Side chain by side chain: a nanobody against a bacterial monooxygenase

A tryptophan sits on a strand of a bacterial antibiotic biosynthesis monooxygenase, sharing a patch of surface with arginines, a glutamate and a run of hydrophobic residues. That patch is the target site for a 116-residue nanobody. All structures and binding outcomes here are computational estimates, and none has been measured.

Target sequence: MIARHWRGWTTPENADAYESLLLTHILPGIEKIEGHCGGYLLRKDEPSEVEFIVLNLFDSLDAVKRFAGPDYSVALFEPEALALLSRVETAASHYEVRRAGSSDPDGK

Starting nanobody: QLQLVESGGGLVQAGGSLRLSCTASGSTFLMGWFRQGPGKEREFVAYIIVKSGSTYYADSVKGRFTISRDNAKNTLYLQMNSLKSEDTAVYYCAAIGYKPRSKMVWGKGTRVTVSS

Computed backbone of the complex, before any changes:
């Protein structure tokens, strides 16, 4: 399992619009990729800037490549997101998942 | 600091063509064009990933506009063909540099007016 980590920032004024774009358009599109197995959207509000972390889990590097292509470390941008972002990472980082812990109440 | 200078705007008849230019003062990861029409919000037009040459277009301009780049001159182009009155806008060049956590940088814009 591979975790793909990317970071972007908005102004405070654009933060809610960007989050809405992520939740309603961008993330649903990623979640349809064969081999996508979960993810997190993280938000940290600061006075002058809002940080977003997009963390997507894929069952294999091949699944990452189905999403991001053969040069999979290069960040991809939905066109509408570029109008809202103030700063971006130009590359996504990839990590091998060594343990996925759960505190799910149904997991007993 | 990365700086962008646009040129090539002007008045053109509907159905005509115009070519915009944007020169960057330094290395870029991504360059693109956005526009803002009268009484409208700024909208995406096209962008290019500099290293790969991959291009992306808004649906409203696909088949009519072509984004390209001269790497030796650090210059981005937008070839606009089959212009319509709804293409009237101030066109802004935008770029992302290679610095970690790069800022979105914007030019001052160049005005395009399409007369019917």
């Amino acid at each position: 399992m591979i975790a793909r980590h990317w970071r972007g920032w908005t102004t405070p004024e654009n933060a809610d619009a960007y989050e809405s774009l992520l939740l309603t358009h961008i993330l649903p599109g990623i979640e349809k990729i064969e081999g996508h197995c979960g993810g997190y959207l993280l938000r940290k509000d600061e006075p002058s800037e809002v940080e977003f972390i997009v963390l997507n889990l894929f069952d294999s590097l091949d699944a990452v490549k189905r999403f991001a292509g053969p040069d999979y470390s290069v960040a991809l941008f939905e066109p509408e997101a570029l109008a809202l972002l103030s700063r971006v990472e130009t590359a996504a980082s990839h990590y091998e998942v060594r343990r996925a812990g759960s505190s799910d109440p149904d997991g007993k | 600091q990365l700086q962008l200078v646009e040129s090539g705007g002007g008045l053109v008849q509907a159905g005509g063509s115009l070519r915009l230019s944007c020169t960057a003062s330094g290395s870029t990861f991504l360059m693109g064009w956005f526009r803002q029409g009268p009484g409208k919000e700024r909208e995406f037009v096209a962008y290019i990933i500099v290293k790969s040459g991959s291009t992306y277009y808004a649906d409203s301009v696909k088949g009519r506009f072509t984004i390209s780049r001269d790497n030796a001159k650090n210059t981005l182009y937008l070839q606009m063909n089959s212009l319509k009155s709804e293409d009237t806008a101030v066109y802004y060049c935008a770029a992302i540099g290679y610095k970690p956590r790069s800022k979105m940088v914007w030019g001052k814009g160049t005005r395009v007016t399409v007369s019917s």

Numbering runs sequentially along each chain, without an antibody scheme. In the starting model, binder F29 rests against target V74, F77 and T90, while binder L30, F34, F44 and Y47 gather around the target helix carrying P79, L82 and A83. The binder's long CDR3 loop follows a target strand, making backbone hydrogen bonds to its S86 and V88. Each candidate is made from the best design so far, the incumbent, and compared with it.

Relative to the start, is R101E+M104L a tighter or a looser binder? Prediction: tighter, and it becomes the incumbent. Binder R101 sits close to target R7, positive beside positive. Glutamate keeps the contact with target W9 and forms salt bridges to R7 and R87, despite the target's nearby E89. Binder L104 reaches target L85 and V88, and binder K99 and P100 gain backbone hydrogen bonds to target T90. Better charge pairing and packing are both plausible causes, since the replacements arrive together.

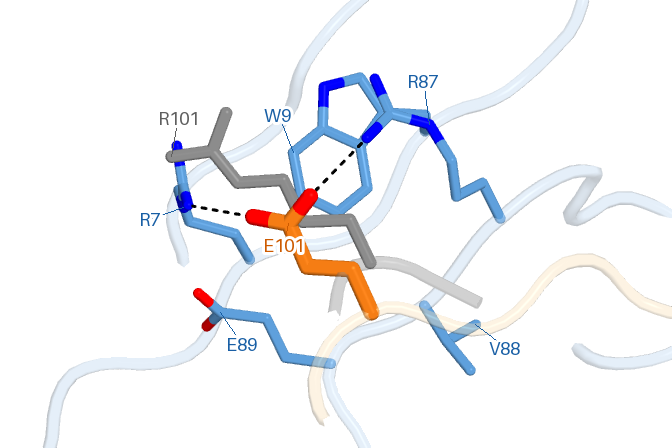
R101E beside target R7, W9, R87 and E89, with the old side chain gray, the new one orange and target residues blue. These views use one predicted model apiece and draw its polar contacts as dashes; the text follows the consensus of the predictions, so the two can differ.

Is E101N an improvement on the incumbent? Prediction: no, a large step backward. Asparagine still touches target W9, but the salt bridges disappear, along with the loop's hydrogen bonds to target T90 and its contact with L85. A neutral amide seems a poor substitute for glutamate beside these arginines.

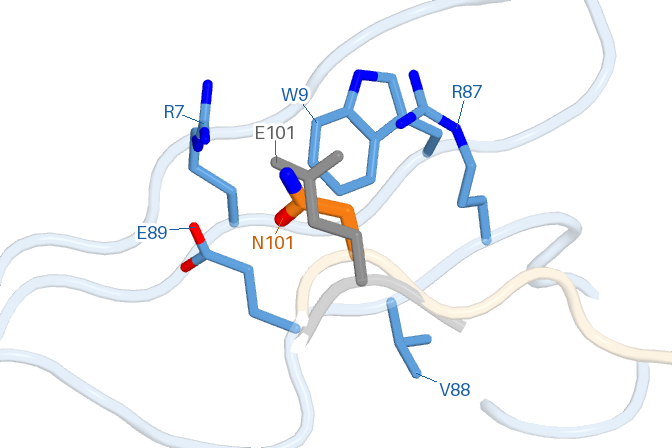
E101N beside target R7, W9, R87 and E89.

Does P100H push affinity up or down? Prediction: neither direction, it seems. Histidine keeps the backbone bond to target T90 and adds a hydrogen bond to E89. An exposed polar contact may gain little over the water it displaces. Proline stays.

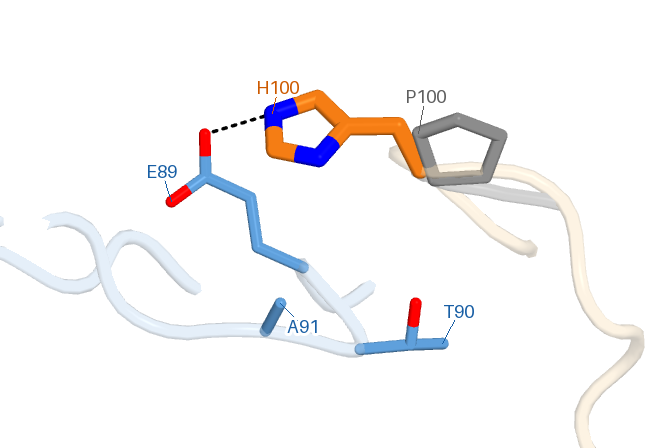
P100H near target E89, T90 and A91.

Does the nanobody bind better with I96F+P100E? Prediction: no, much worse. Binder I96 touches target F77 and V88, whereas phenylalanine keeps only V88, and binder L104 loses target L85 and V88. Glutamate at 100 preserves the backbone bond, though its charge may be unwelcome near target E89.

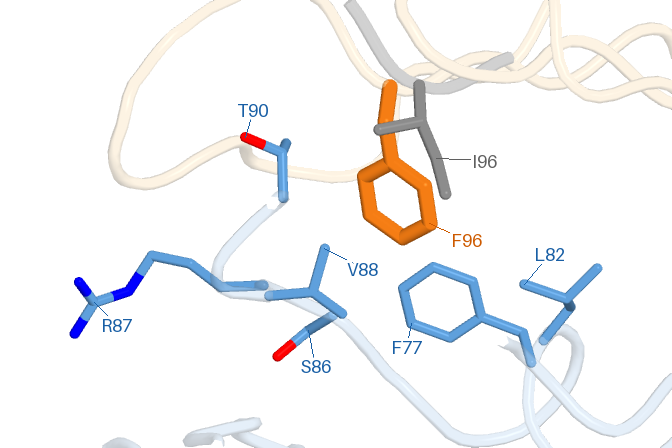
I96F among target F77, L82, V88 and T90.

Does I96F alone hold the target more tightly? Prediction: seemingly not; its grip loosens. The contact with target F77 goes again, and binder L104 comes away from target L82, L85 and V88. The ring probably crowds a cluster that isoleucine fits. The drop is smaller than for the pair, suggesting that P100E adds its own cost there.

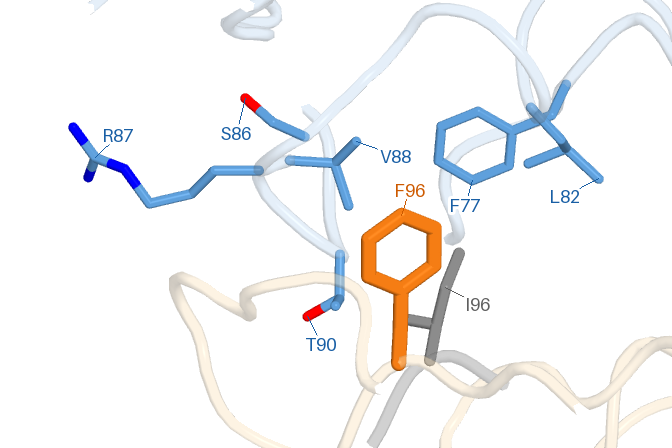
I96F with target F77, L82, S86 and V88.

Compared with the incumbent, is S102G tighter or looser? Prediction: tighter, so glycine is carried forward. The backbone bond to target V88 remains, and binder L104 now rests against target S86. Yet the loop loses its hydrogen bonds to target T90 and its salt bridge to R7, so the contacts do not readily explain the gain. Having no side chain may let this position lie more comfortably against the strand.

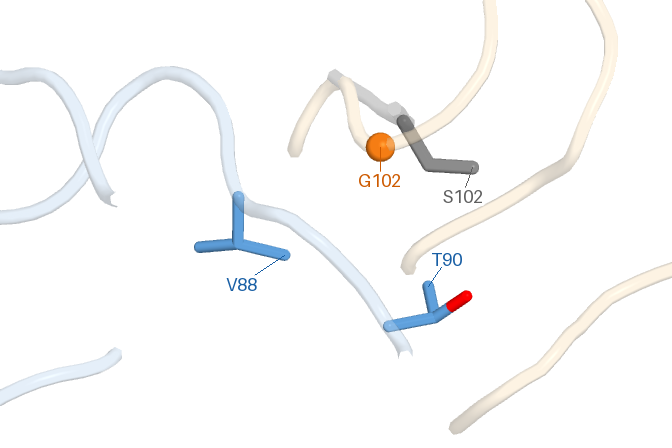
S102G next to target V88 and T90.

Would K103N count as an improvement? Prediction: no, roughly equal. Lysine and asparagine both only graze target S86 and R87, so there is apparently little to gain or lose. The incumbent keeps lysine.

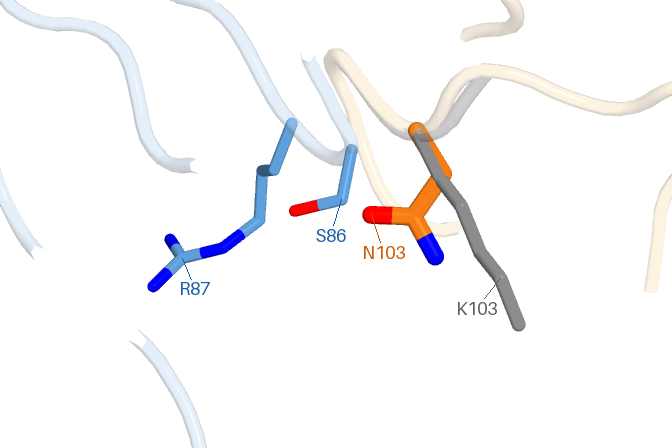
K103N next to target S86 and R87.

Which way does F29P move affinity? Prediction: down. The binder's phenylalanine spans target V74, F77 and T90, and proline reaches only T90. New contacts elsewhere, including binder L30 against target F77, do not seem to make up for the missing ring.

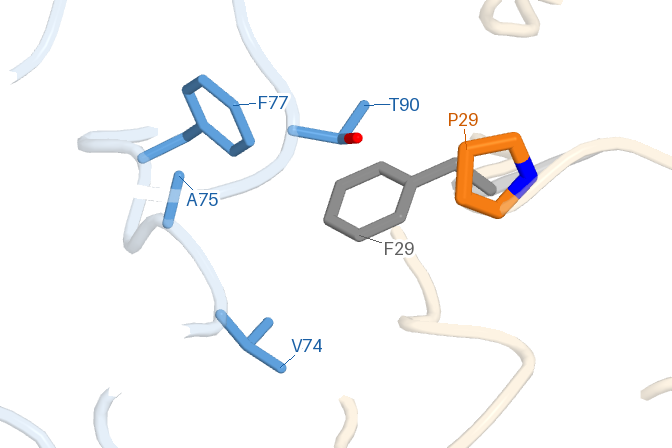
F29P facing target V74, F77 and T90.

Is binding better with F29P+E101D? Prediction: no, much worse. This candidate cannot be placed reliably on the target, so its contacts are unknown. It fares worse than F29P alone, hinting that the shorter aspartate cannot stand in for glutamate, even though binder E101 only brushes the target in this incumbent.

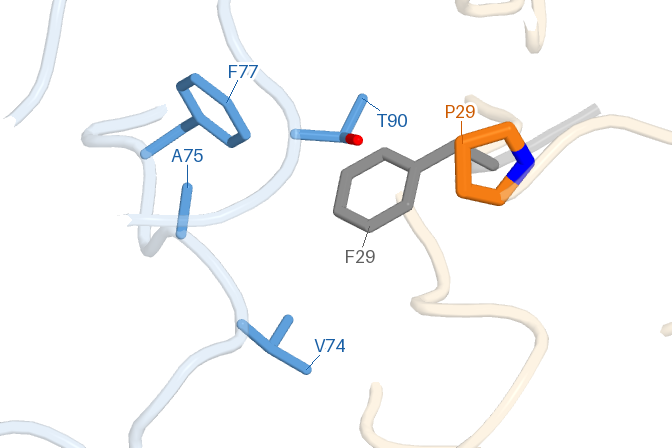
F29P with target V74, A75, F77 and T90.

Does F29R+Y47F hold on more tightly? Prediction: seemingly not; its grip loosens sharply. Again the modelled placement is too uncertain to read. Arginine brings charge to a largely hydrophobic patch, and phenylalanine lacks the hydroxyl that binder Y47 can offer the backbone of target F77. Either could be responsible.

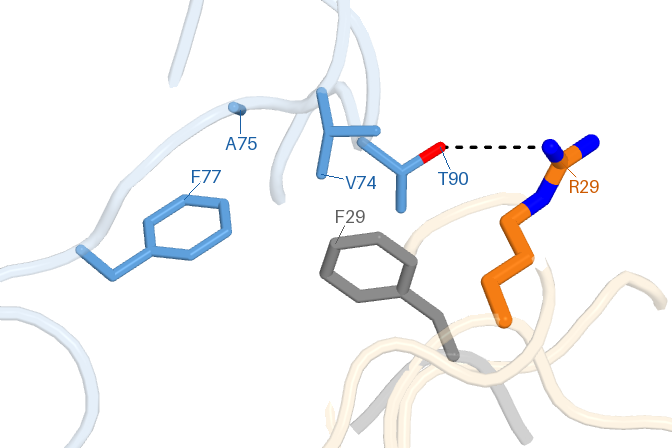
F29R with target V74, F77 and T90.

Is L30F a tighter or a looser binder than the incumbent? Prediction: looser. Both side chains touch target L82, but with phenylalanine, binder Y47 loses that same residue and binder L104 loses its packing against target L85 and S86. As at position 96, extra bulk appears to unsettle the neighbors.

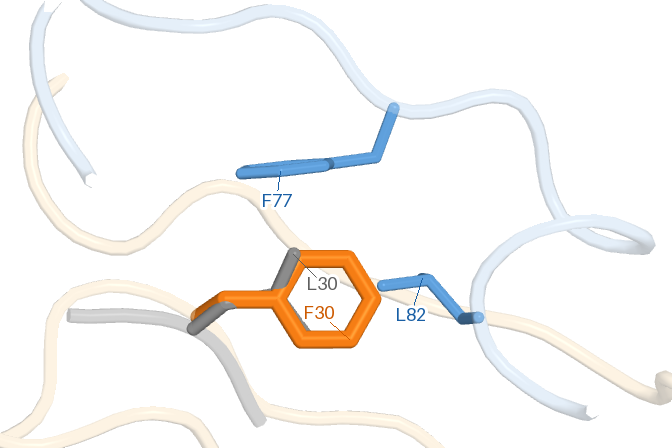
L30F beside target F77 and L82.

Does I49Y improve on the incumbent? Prediction: yes, an improvement, and it takes over. Isoleucine makes no consistent contact with the target, while the longer tyrosine hydrogen bonds to the backbone of target F77. Its reach and polar tip probably help secure a target loop that binder Y47 already holds.

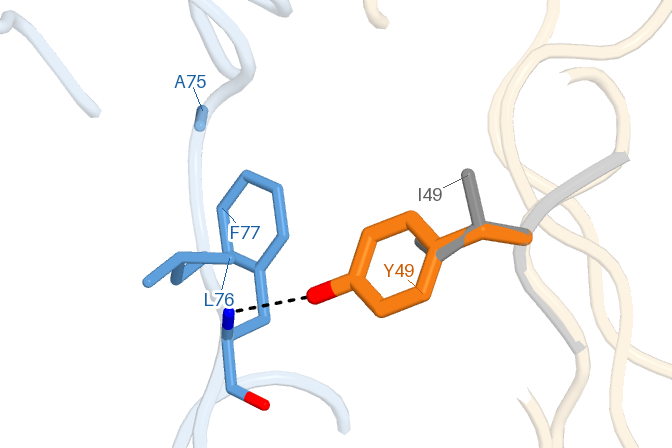
I49Y beside target A75, L76 and F77.

Does G97E send affinity up or down? Prediction: up, making this the new incumbent. Glycine has no lasting target contact, and glutamate only skims target T90. Further along the loop, however, binder K99 and P100 regain their hydrogen bonds to T90, and binder E101 regains its salt bridge to target R7. The benefit looks indirect, perhaps through the shape of the loop.

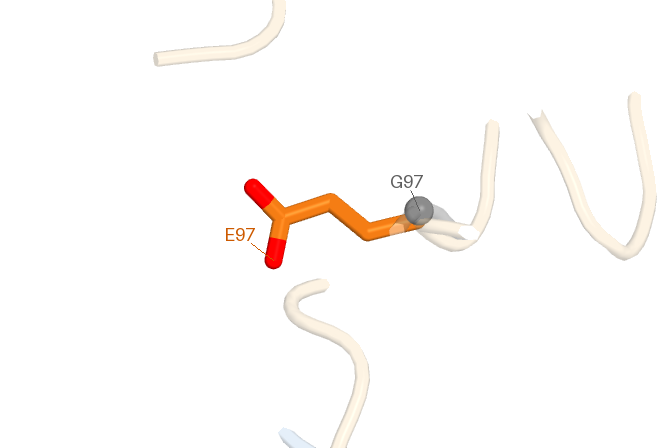
G97E, with no target residue near enough to be drawn.

Does the nanobody bind better with G102D? Prediction: no, much worse. The backbone bond to target V88 survives, but the one between binder P100 and target T90 is lost. With glycine favored over both serine and aspartate, this position may have little room for a side chain, particularly a charged one.

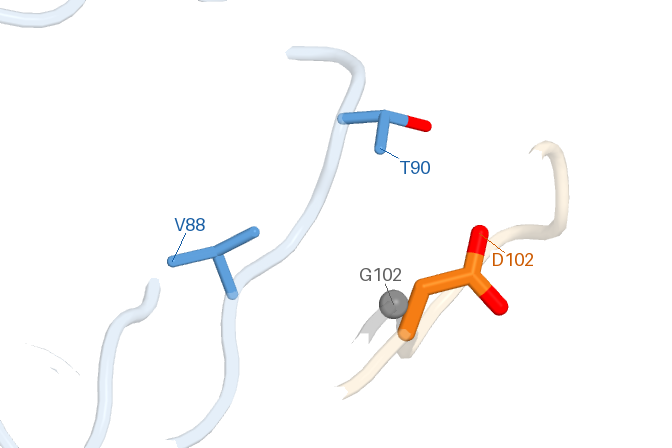
G102D next to target V88 and T90.

Does F29G give a firmer hold? Prediction: seemingly not; the grip loosens. Glycine gives up the ring's contacts with target V74, F77 and T90. Binder Y49 shifts to touch target V74 and trades its hydrogen bond to F77 for one to A75, apparently without covering the loss.

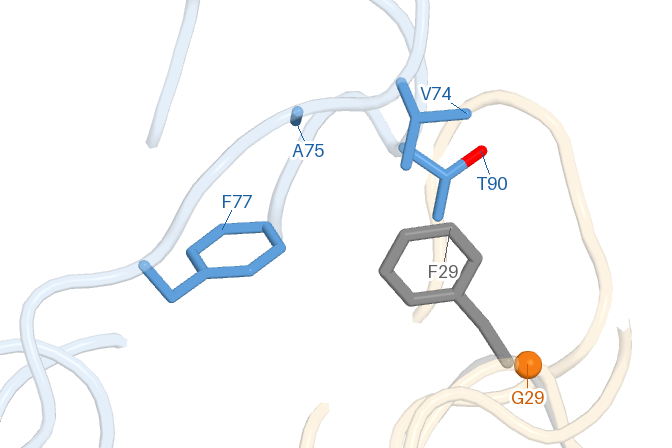
F29G facing target V74, A75, F77 and T90.

Next to the incumbent, is F29I tighter or looser? Prediction: looser. Isoleucine touches target T90 but misses V74 and F77. Being hydrophobic seems insufficient here without the reach of the aromatic ring.

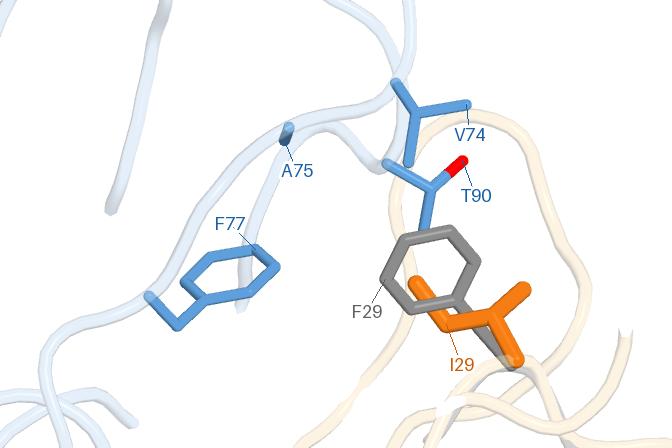
F29I facing target V74, F77 and T90.

Is Y49I+P100Y an improvement? Prediction: no, a step backward. Binder Y100 lies against target E89 and adds hydrogen bonds to E89 and S93. Returning to isoleucine at 49 removes a contact with target L76 and the bond to F77. Given the earlier I49Y result, that loss is the likelier cause, although P100Y is not tested alone.

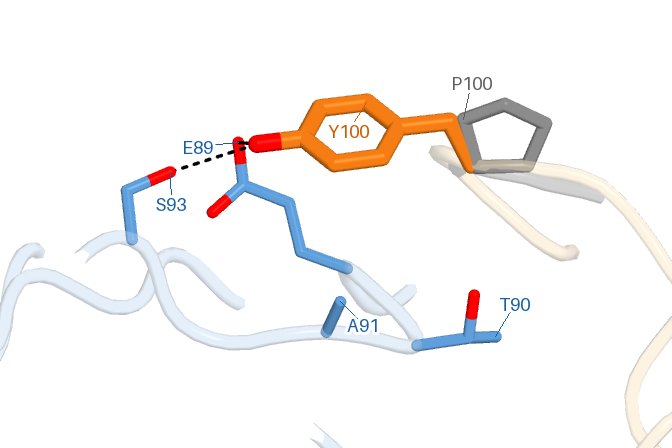
P100Y near target E89, T90, A91 and S93.

Does F29I+E101S raise or lower affinity? Prediction: it lowers it. Isoleucine again misses target V74 and F77. Serine hydrogen bonds to target R87 but gives up the salt bridges and the contact with W9, while binder Y49 gains a bond to the backbone of target A75. F29I is unfavorable by itself, so serine's share is unclear.

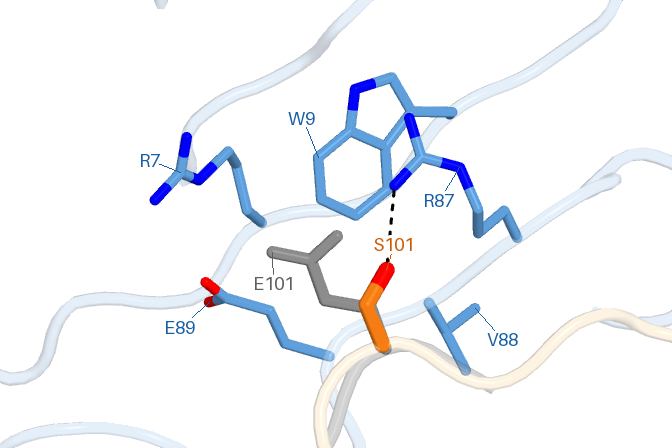
E101S beside target R7, W9, R87 and E89.

Does the present incumbent bind better with K103N? Prediction: no, about the same. Even with binder Y49 and E97 in place, either side chain makes only glancing contact with target S86 and R87. Lysine stays.

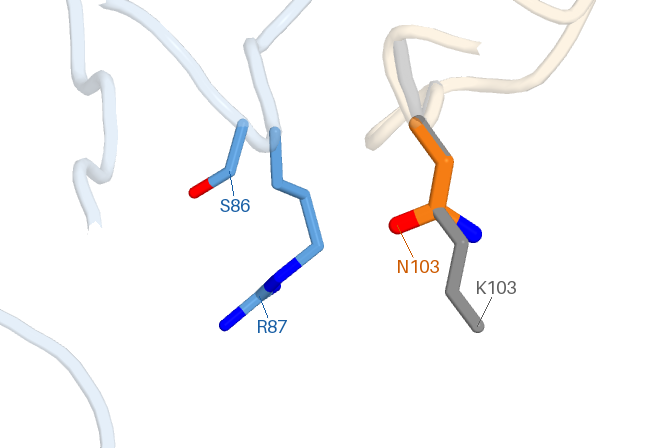
K103N alongside target S86 and R87.

The best design in this ranked series is I49Y+G97E+R101E+S102G+M104L. It is predicted to bind far better than the start, and its interface is modelled with confidence.

Final nanobody: QLQLVESGGGLVQAGGSLRLSCTASGSTFLMGWFRQGPGKEREFVAYIYVKSGSTYYADSVKGRFTISRDNAKNTLYLQMNSLKSEDTAVYYCAAIEYKPEGKLVWGKGTRVTVSS

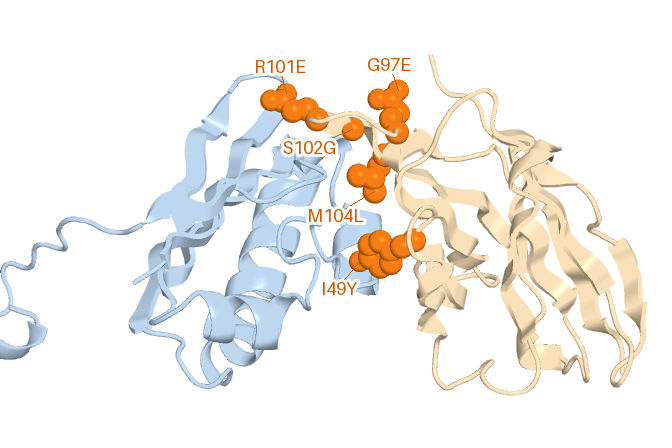
The whole final complex, with the target pale blue, the binder pale orange and side chains that differ from the start as orange spheres.

The predictions favor a binder that covers the target's hydrophobic loop and helix while pairing with its strand. At the loop, they favor phenylalanine at binder 29, spanning target V74, F77 and T90, and tyrosines at binder 47 and 49, hydrogen bonding to the backbone of target F77. The evidence is more direct for 49 than for 47. Around target L82 and V88, they favor the aliphatic side chains of binder L30, I96 and L104, with binder F34, F44 and W106 completing the cover of the helix.

Along the strand, the preferred binder makes backbone hydrogen bonds to target S86, V88 and T90. It has glycine at 102, glutamate at 101 facing target R7 and R87, and glutamate at 97, which seems to help indirectly. Histidine at binder 100 and asparagine at 103 are tolerated without benefit. The changes to avoid, on these predictions, are smaller side chains at binder 29, phenylalanine's bulk at 30 or 96, aspartate at 102, and giving up the tyrosine at 49 or the glutamate at 101.